Designing a minibinder for an SCP2 domain-containing protein

How can a small helical protein grip a surface that is greasy in the middle and polar at the rim? That is the problem posed by this site on an SCP2 domain-containing protein. Its helices expose valine, phenylalanine, methionine and leucine beside a flat stretch of glycine and alanine, bordered by asparagines and a few charges. A binder has to complement both kinds of chemistry while keeping its own fold.

The target sequence is: MSDFDPTNFANVGPKEFAQLVKSTPDDKLAEVMSGDLRGKILSEVFNRMPTLFRADRAGSTNAVIHWNITGRADGGTDTYEIVIENGTCTVSETPTRDPKLSLTMGPVEFLKIVSGGGNPVMMFMTGKLKAKGDLGLAANIANLFDIPKA

The starting 70-residue minibinder is: MNKDVLEIVRLFEEISEGDEEFLRSIRKALKRGPPAYDNVILVILMKAKEKGEKELYERLVEVAERYLRQ

The two are predicted to dock like this:
């Protein structure tokens, strides 16, 4: 009998987070991300991304990337802005700039992608992942982050 | 290079007039080897769909599904 405590999603480090996502059924992930912890979980995951950023791989990359995470309880979408400029990476929860690349996905897909446990090709082919903008940038952007694996 | 990845790239190249910047980005990504292959497939599928290339997209999906099964 497993002891499911959704507050662990907001209170563990990146490796433990990836393991937790991998061991949690999709319907439970969806429940967590439609509830009161969604905001804290998204903020924790996105604010961790600059620490995963590989400046040594960034070259001359300058990009504004929007991540649109659907499935709020009110039917809305949360947008996080990642800015890569001059070898740095910053995150904002209040997007103000025009994106070079805009990604749209549900909360379960997001958790899996950032945990290294999902298959983005399958997500796209089944309509669960959408992108608009500079797809050549998208081809190379994943190399700039050290995504932890479970 | 994996033969299915090569096929996906070749199929897209057949209709890639006007996509030279995108293709440069794909070739850059492919230099990283197998860890980049899923993402290359992904963005080629996205690009084919964006361009409205329905027949190409359906063919690319078939090859991508074959790749993912292995």
């Amino acid at each position: 009998m497993s002891d499911f405590d959704p507050t662990n999603f907001a209170n563990v480090g990146p490796k433990e987070f990836a393991q937790l996502v991998k061991s949690t059924p999709d319907d439970k992930l969806a429940e967590v991300m439609s509830g009161d912890l969604r905001g804290k979980i998204l903020s924790e995951v996105f604010n961790r991304m600059p620490t995963l950023f590989r400046a040594d791989r960034a070259g001359s990359t300058n990009a504004v990337i929007h991540w649109n995470i659907t499935g709020r309880a009110d039917g809305g979408t949360d947008t996080y802005e990642i800015v890569i400029e001059n070898g740095t990476c910053t995150v904002s929860e209040t997007p103000t700039r025009d994106p070079k690349l805009s990604l749209t996905m549900g909360p379960v897909e997001f958790l899996k992608i950032v945990s290294g446990g999902g298959n983005p090709v399958m997500m796209f082919m089944t309509g669960k992942l959408k992108a608009k903008g500079d797809l050549g940038l998208a081809a190379n952007i994943a190399n700039l982050f050290d995504i932890p694996k479970a | 290079m994996n033969k299915d990845v090569l096929e996906i790239v070749r199929l897209f190249e057949e209709i890639s007039e006007g996509d030279e910047e995108f293709l440069r980005s794909i070739r850059k990504a492919l230099k990283r080897g197998p860890p980049a292959y899923d993402n290359v497939i992904l963005v080629i599928l996205m690009k084919a769909k964006e361009k409205g290339e329905k027949e190409l997209y359906e063919r690319l999906v078939e090859v991508a599904e074959r790749y993912l099964r292995q």

At the outset, the binder's second helix lies along target residues Leu135 to Asn143. Its third helix crosses the hydrophobic patch around the target's Val121, Phe124 and Leu135, and its fourth covers Met125. Below, Arg57 and all residues numbered above 100 belong to the target, and the rest belong to the binder. Each variant is made from the baseline, the best design so far, and compared with it. The structures and every shift in binding are computed predictions, unconfirmed by measurement.

1. What does Ser25Phe/Val43Ala/Val63Ile do to the starting design? It is predicted to be damaging. Phe25 only repeats serine's contact with Gly136 and backbone hydrogen bond to Asn140. Ala43 still meets Ala139 but no longer reaches Ala138, and Asn39 loses its hydrogen bonds to the backbone of those alanines. Position 63 makes no steady contact either way. The lost bonds may matter, but no single swap can be blamed.

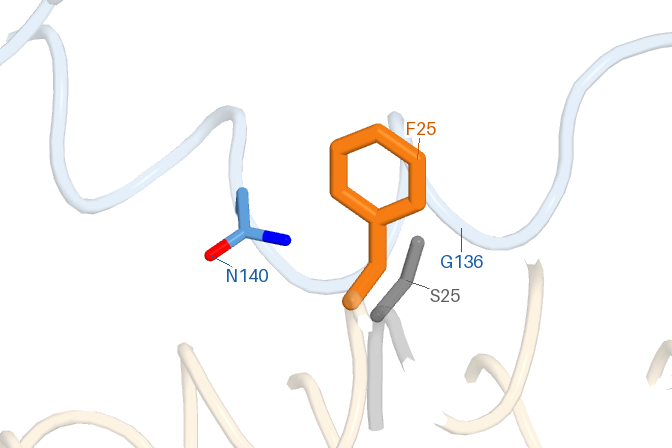
Ser25Phe is shown by target Gly136 and Asn140, with the old side chain gray, the new one orange and target residues blue. The close-ups each come from a single predicted structure, whose polar contacts are dashed; the text follows the consensus of the predictions, so the two can differ.

2. How does Phe22Leu/Ser25Asn fare? It underperforms badly in silico, and the binder can no longer be placed reliably on the target. In the baseline, Phe22 rests against Leu135 and Gly136, with Ser25 also over Gly136. A broad ring and a small neighbor may suit this flat stretch better than their replacements.

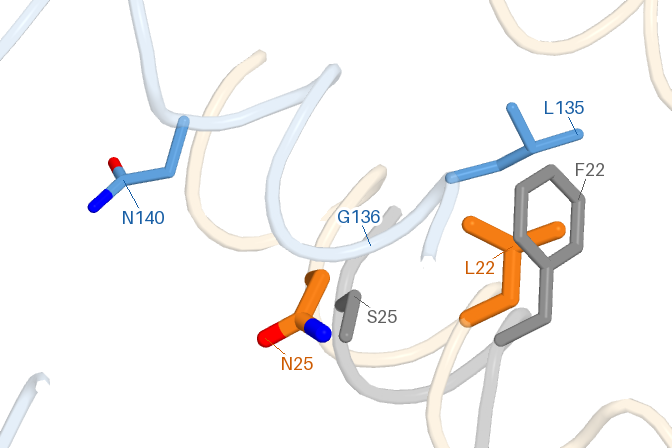
Phe22Leu/Ser25Asn is shown with target Leu135, Gly136 and Asn140.

3. What comes of Leu45Val/Leu68Phe? The pair is predicted to be tolerated, with no real gain, so the baseline stays. Val45 keeps Phe124 but lets go of Met125, while Phe68 adds Asn119 to leucine's contact with Val121. Asn39, Ile41 and Leu42 each lose some packing. The larger ring may offset these losses.

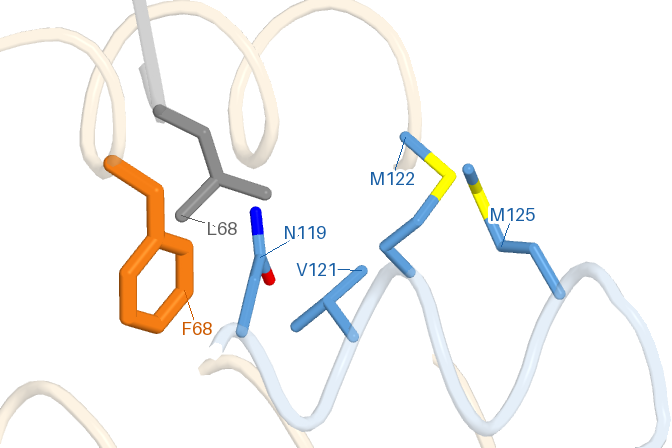
Leu68Phe appears beside target Asn119, Val121, Met122 and Met125.

4. Does Ser25His/Lys28Leu make a difference? It gives a poorer predicted binder. His25 retains serine's contact with Gly136 and backbone hydrogen bond to Asn140, and position 28 only grazes Asn140 before and after. The contacts do not explain the decline.

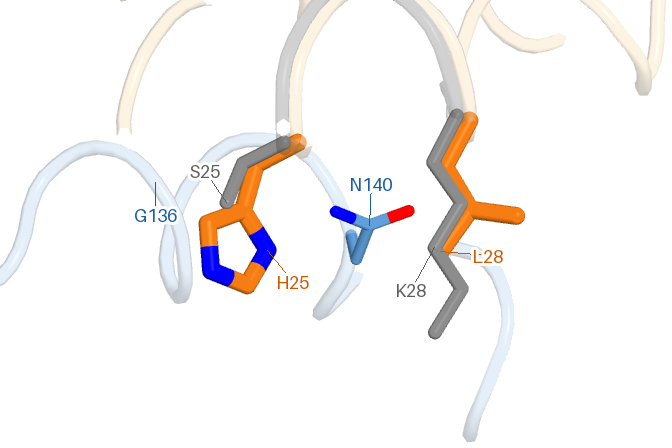
Ser25His/Lys28Leu is drawn with target Gly136 and Asn140.

5. What happens with Leu45Tyr/Lys49Arg/Leu68Phe? It is predicted to be severely damaging, and no dependable bound arrangement emerges. In the baseline, Leu45 covers Phe124 and Met125, Lys49 leans on Phe124, and Leu68 meets Val121. Since Phe68 is tolerated in variant 3, suspicion falls on the other swaps, especially a bulky, polar-tipped tyrosine in the hydrophobic center.

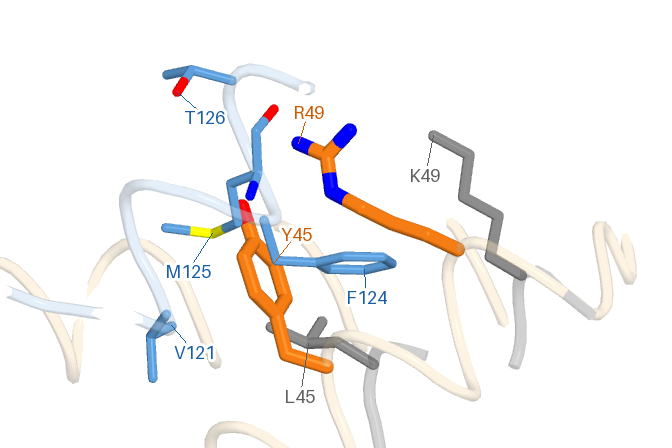
Leu45Tyr/Lys49Arg is laid onto the earlier design's pose, near target Val121, Phe124 and Met125.

6. How does the design respond to Phe22Tyr/Val61Met? It becomes a far poorer predicted binder, with no settled position on the target. Tyrosine adds a hydroxyl to the ring that lies against Leu135 and Gly136, and methionine lengthens the side chain that meets Met125. Either could crowd a close nonpolar fit.

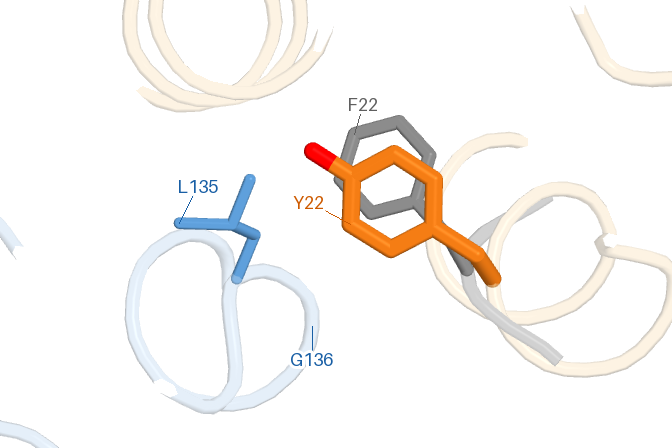
Phe22Tyr is shown next to target Leu135 and Gly136.

7. Where does Phe22Leu/Leu68Asn lead? It underperforms in silico, and the binder sits differently. Position 22 leaves Leu135 and Gly136 to brush Val121 and Met125, while position 68 trades Val121 for a hydrogen bond to the Gly133 backbone. The shift suggests that the original hydrophobic residues help set the binder's orientation.

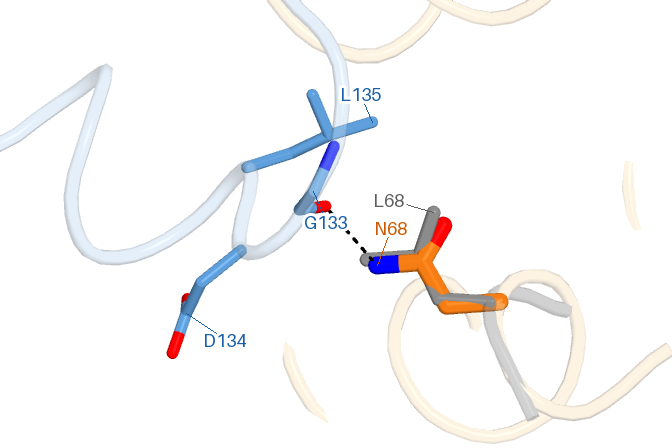
Leu68Asn is shown by target Gly133, Asp134 and Leu135, with the old binder laid onto the new pose.

8. What is the effect of Arg32Glu/Met46Glu? It is predicted to be strongly advantageous and becomes the baseline. Glu32 stays against Asn143 but lacks arginine's hydrogen bonds to Ala139 and Asn140. Glu46 keeps methionine's contacts with Phe124 and Leu135 while dropping Leu129 and Ala131. Elsewhere, Lys28 reaches Asn140 and Asp38 reaches Val121, whereas Leu42 leaves Val121 and Asn39 loses its bonds to the target backbone. These contacts do not account for so large a gain, though a more suitable charge at the rim might contribute.

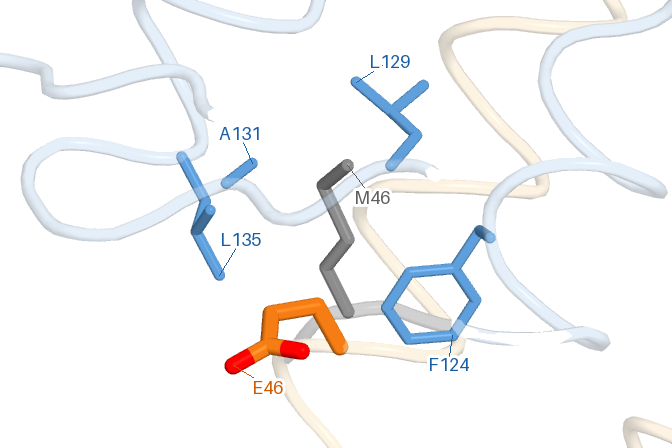
Met46Glu is drawn among target Phe124, Leu129, Ala131 and Leu135.

9. How does Ala29Thr/Asp38Met compare with this baseline? It underperforms by a wide margin in silico, leaving its placement uncertain. Baseline Ala29 sits against Ala139, close enough for a backbone hydrogen bond to Asn140, and Asp38 touches Pro120 and Val121. Branched threonine may not fit that narrow gap, although the methionine could also be responsible.

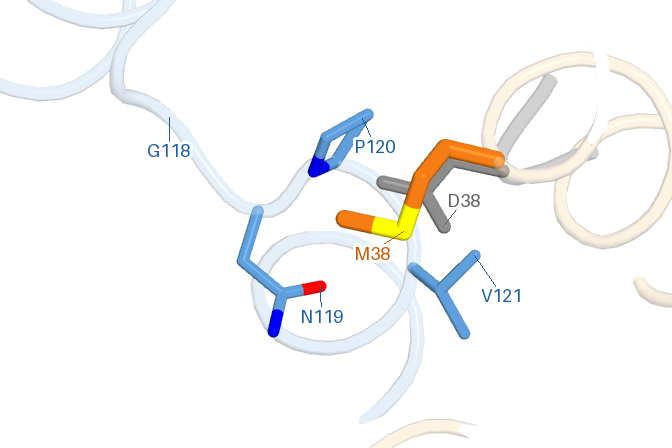
Asp38Met appears with target Gly118, Asn119, Pro120 and Val121.

10. What about Ile41Gln/Leu45Tyr? This is a much poorer predicted binder, again without a trustworthy pose. Ile41 normally covers Val121, and Leu45 covers Phe124 and Met125. Both swaps bring polar groups to a greasy surface, where shedding their water is probably costly. Tyr45 is also shared with variant 5, which strengthens the case against it.

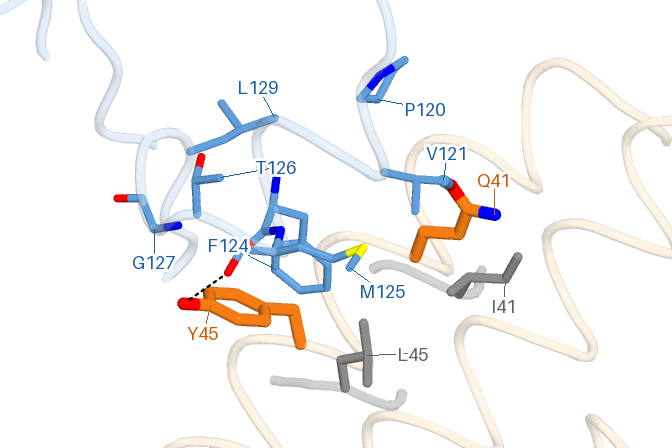
Ile41Gln/Leu45Tyr is shown against target residues including Val121, Phe124 and Met125.

11. What follows from Phe22Gln/Lys28Ser? The pair is predicted to be highly damaging. Gln22 holds Leu135 but loses Gly136, and Ser28 falls short of Asn140, which lysine reaches. Ser25 also leaves Gly136, and the backbone hydrogen bonds from Ser25 and Ala29 to Asn140 disappear. Although Asn39 regains a bond to Ala138, the binder's second helix seems to loosen.

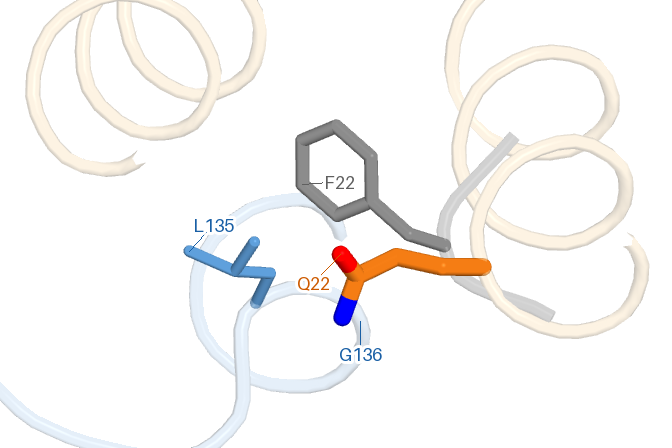
Phe22Gln is drawn beside target Leu135 and Gly136.

12. How does Ala29Asn/Leu42Met/Glu50Tyr turn out? It underperforms heavily in silico despite several new contacts. Met42 adds Val121, Tyr50 settles onto Leu135, which glutamate only skims, and hydrogen bonds form to Asn119, Ala131 and Gly136. Asn29 touches Ala139 and Asn140, but positions 25 and 29 lose their backbone bonds to Asn140. Close seating of the second helix may count for more than the additions.

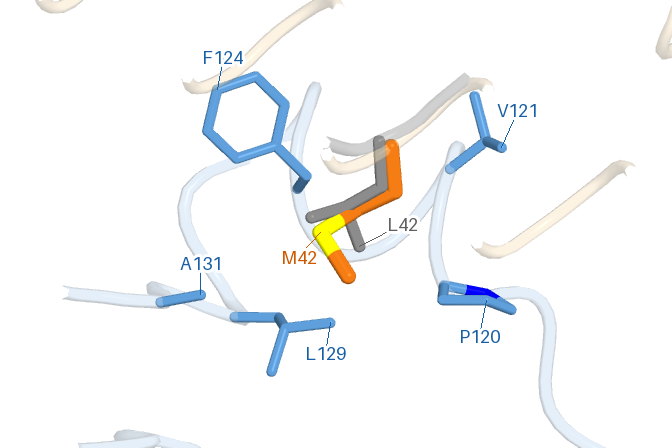
Leu42Met is shown among target Pro120, Val121, Phe124, Leu129 and Ala131.

13. What does Pro35Lys/Asn39Phe change? It outperforms the baseline in silico and is carried forward. Asn39 by now makes only glancing contact, whereas Phe39 rests on Pro120 and Ala139, plausibly filling a nonpolar gap. Unlike proline, Lys35 reaches the target, forming a salt bridge with Asp146, though it also nears the like charge of Arg57. Ala29 gains contact with Asn140 and a backbone bond to Asn143, while Lys28 leaves Asn140. Either swap could supply the benefit.

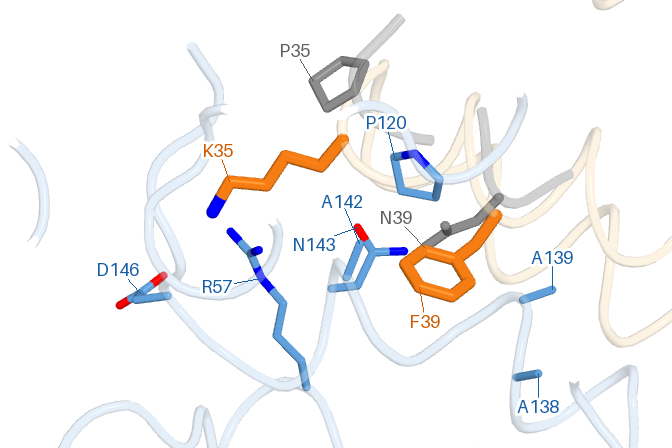
Pro35Lys/Asn39Phe appears with target residues including Arg57, Pro120, Ala139 and Asp146.

14. Does Ala29Thr/Tyr57Phe alter the picture? It is predicted to be very damaging. The binder's Phe57 engages Phe124 more fully than tyrosine does, and Thr29 hydrogen bonds to Asn140. However, alanine's contact with Ala139 goes, as do the backbone bonds from positions 25 and 29 to Asn140. As in variant 9, threonine may wedge the helices apart.

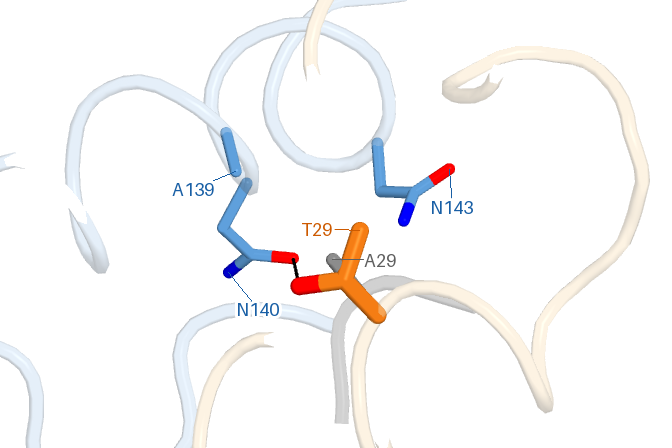
Ala29Thr is drawn with target Ala139, Asn140 and Asn143.

15. What results from Asp4Tyr/Val43Ala/Glu65Lys? It is a better predicted binder and takes over as the baseline. Position 4 has no steady target contact, and Lys65 meets Met125 as glutamate does. Ala43 gives up Ala138 but keeps Leu135 and Ala139. Meanwhile Phe39 reaches Ile141, Glu46 reaches Ala131, and Asp38 hydrogen bonds to Asn119. Alanine may let its neighbors settle closer, but it also occurs in the poorer variant 1, so any benefit seems to depend on context.

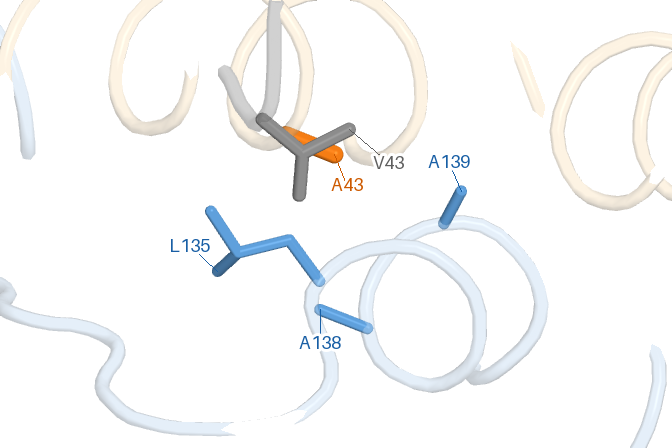
Val43Ala is shown by target Leu135, Ala138 and Ala139.

16. How is Ala29Leu/Asp38Asn received? It underperforms sharply in silico, and no convincing complex forms. Baseline Ala29 nestles against Ala139 and Asn140 with a backbone bond to Asn143, while Asp38 bonds to Asn119 and touches Pro120 and Val121. Leucine's bulk is the likelier problem, though losing the charge at 38 may contribute.

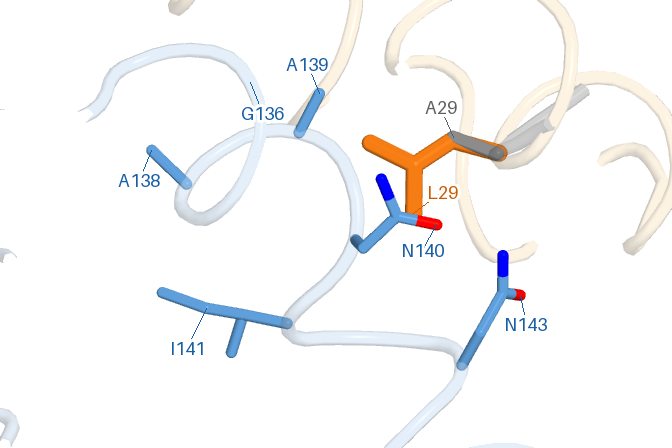
Ala29Leu is laid onto the earlier design's pose, near target Ala139, Asn140 and Asn143.

17. And what of Phe22Gly/Ala29Leu? It is a far poorer predicted binder. Glycine loses the ring's contacts with Leu135 and Gly136, and generally destabilizes helices too. Leu29 still touches Ala139 and Asn140 but lacks the backbone bond to Asn143. Ser25 detaches from Gly136 and Asn140, and Leu42 from Pro120, again suggesting a poorly seated binder.

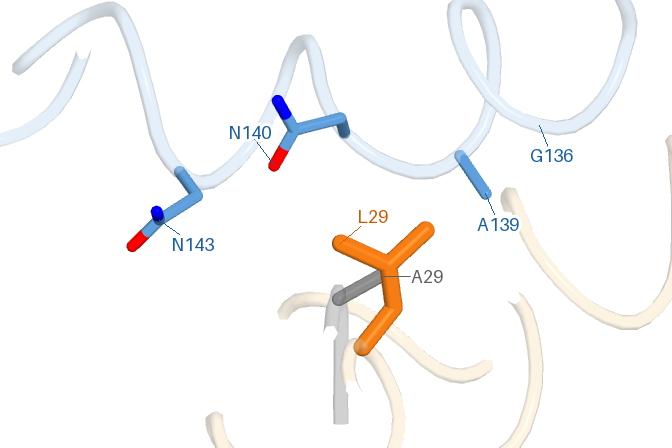
Ala29Leu appears beside target Gly136, Ala139, Asn140 and Asn143.

18. What does Ile26Tyr/Glu32Tyr bring? It is predicted to be tolerated, about level with the baseline, and is not adopted. Position 26 hardly reaches Ala139 with either side chain. Glu32 forms a salt bridge with target Arg57 in this baseline, whereas Tyr32 lies against that arginine, and both touch Asn143. Asp38 loses its bond to Asn119, and Glu46 leaves Ala131. The aromatic contact may roughly repay what is lost.

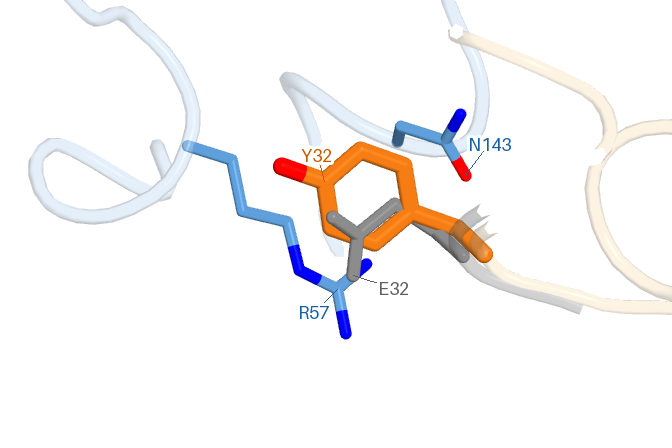
Glu32Tyr is drawn with target Arg57 and Asn143.

19. How does Ala29Leu/Glu46Met/Leu68Glu perform? It is predicted to be severely damaging. Met46 meets the same residues as glutamate, namely Phe124, Ala131 and Leu135. Leu29 keeps only Ala139, losing Asn140 and the backbone bond to Asn143, and Ser25 again comes away. Glu68 exchanges leucine's packing with Val121 and Met122 for a hydrogen bond to Asn119. Positions 29 and 68 are therefore the likelier causes.

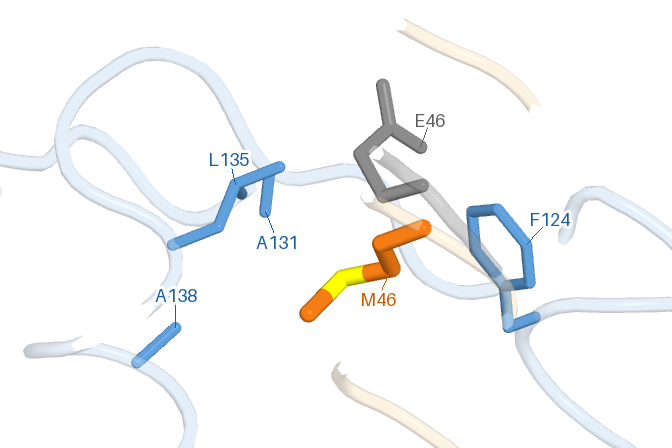
Glu46Met is shown among target Phe124, Ala131, Leu135 and Ala138.

The best design overall is variant 15, which carries Asp4Tyr/Arg32Glu/Pro35Lys/Asn39Phe/Val43Ala/Met46Glu/Glu65Lys. It is a far better predicted binder than the starting design, and its interface is modelled with confidence.

Its sequence is: MNKYVLEIVRLFEEISEGDEEFLRSIRKALKEGPKAYDFVILAILEKAKEKGEKELYERLVEVAKRYLRQ

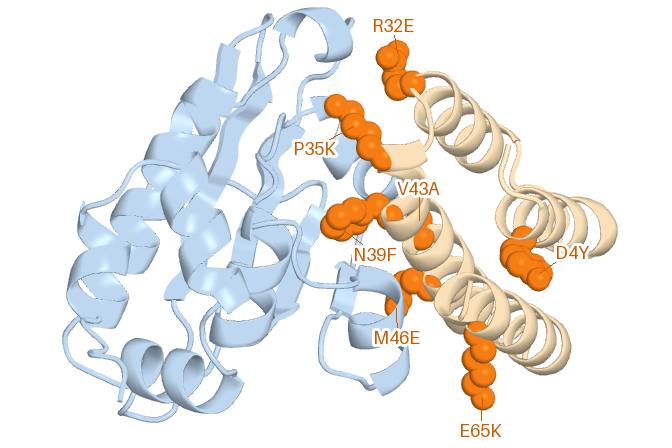
The whole final complex is shown with the target pale blue, the binder pale orange and side chains that differ from the start as orange spheres.

What, then, does this target want from a binder? Since every variant combines swaps, the preferences at single positions are inferences. Along the target's flat stretch from Gly136 to Asn143, the predictions favor a closely seated helix, with phenylalanine at binder position 22 and small residues at 25 and 29 that allow backbone hydrogen bonds to Asn140 and Asn143. Over the hydrophobic patch they favor nonpolar cover: Phe39 and Leu42 around Pro120, Ile41 and Leu68 on Val121, Leu45 and Tyr57 on Phe124, Val61 on Met125, and a compact Ala43 against Leu135 and Ala139.

Around that core, the favored design carries charges: Glu32 near target Arg57, Asp38 bonded to Asn119, and Glu46, Lys47 and Lys65 lying against nonpolar residues, presumably through their carbon chains. There appears to be room for tyrosine at 32, and for valine at 45 together with phenylalanine at 68. The predictions argue against replacing Phe22, enlarging Ser25 or especially Ala29, placing tyrosine at 45, or making position 68 polar. They also disfavor gaining contacts elsewhere at the cost of the second helix's close fit.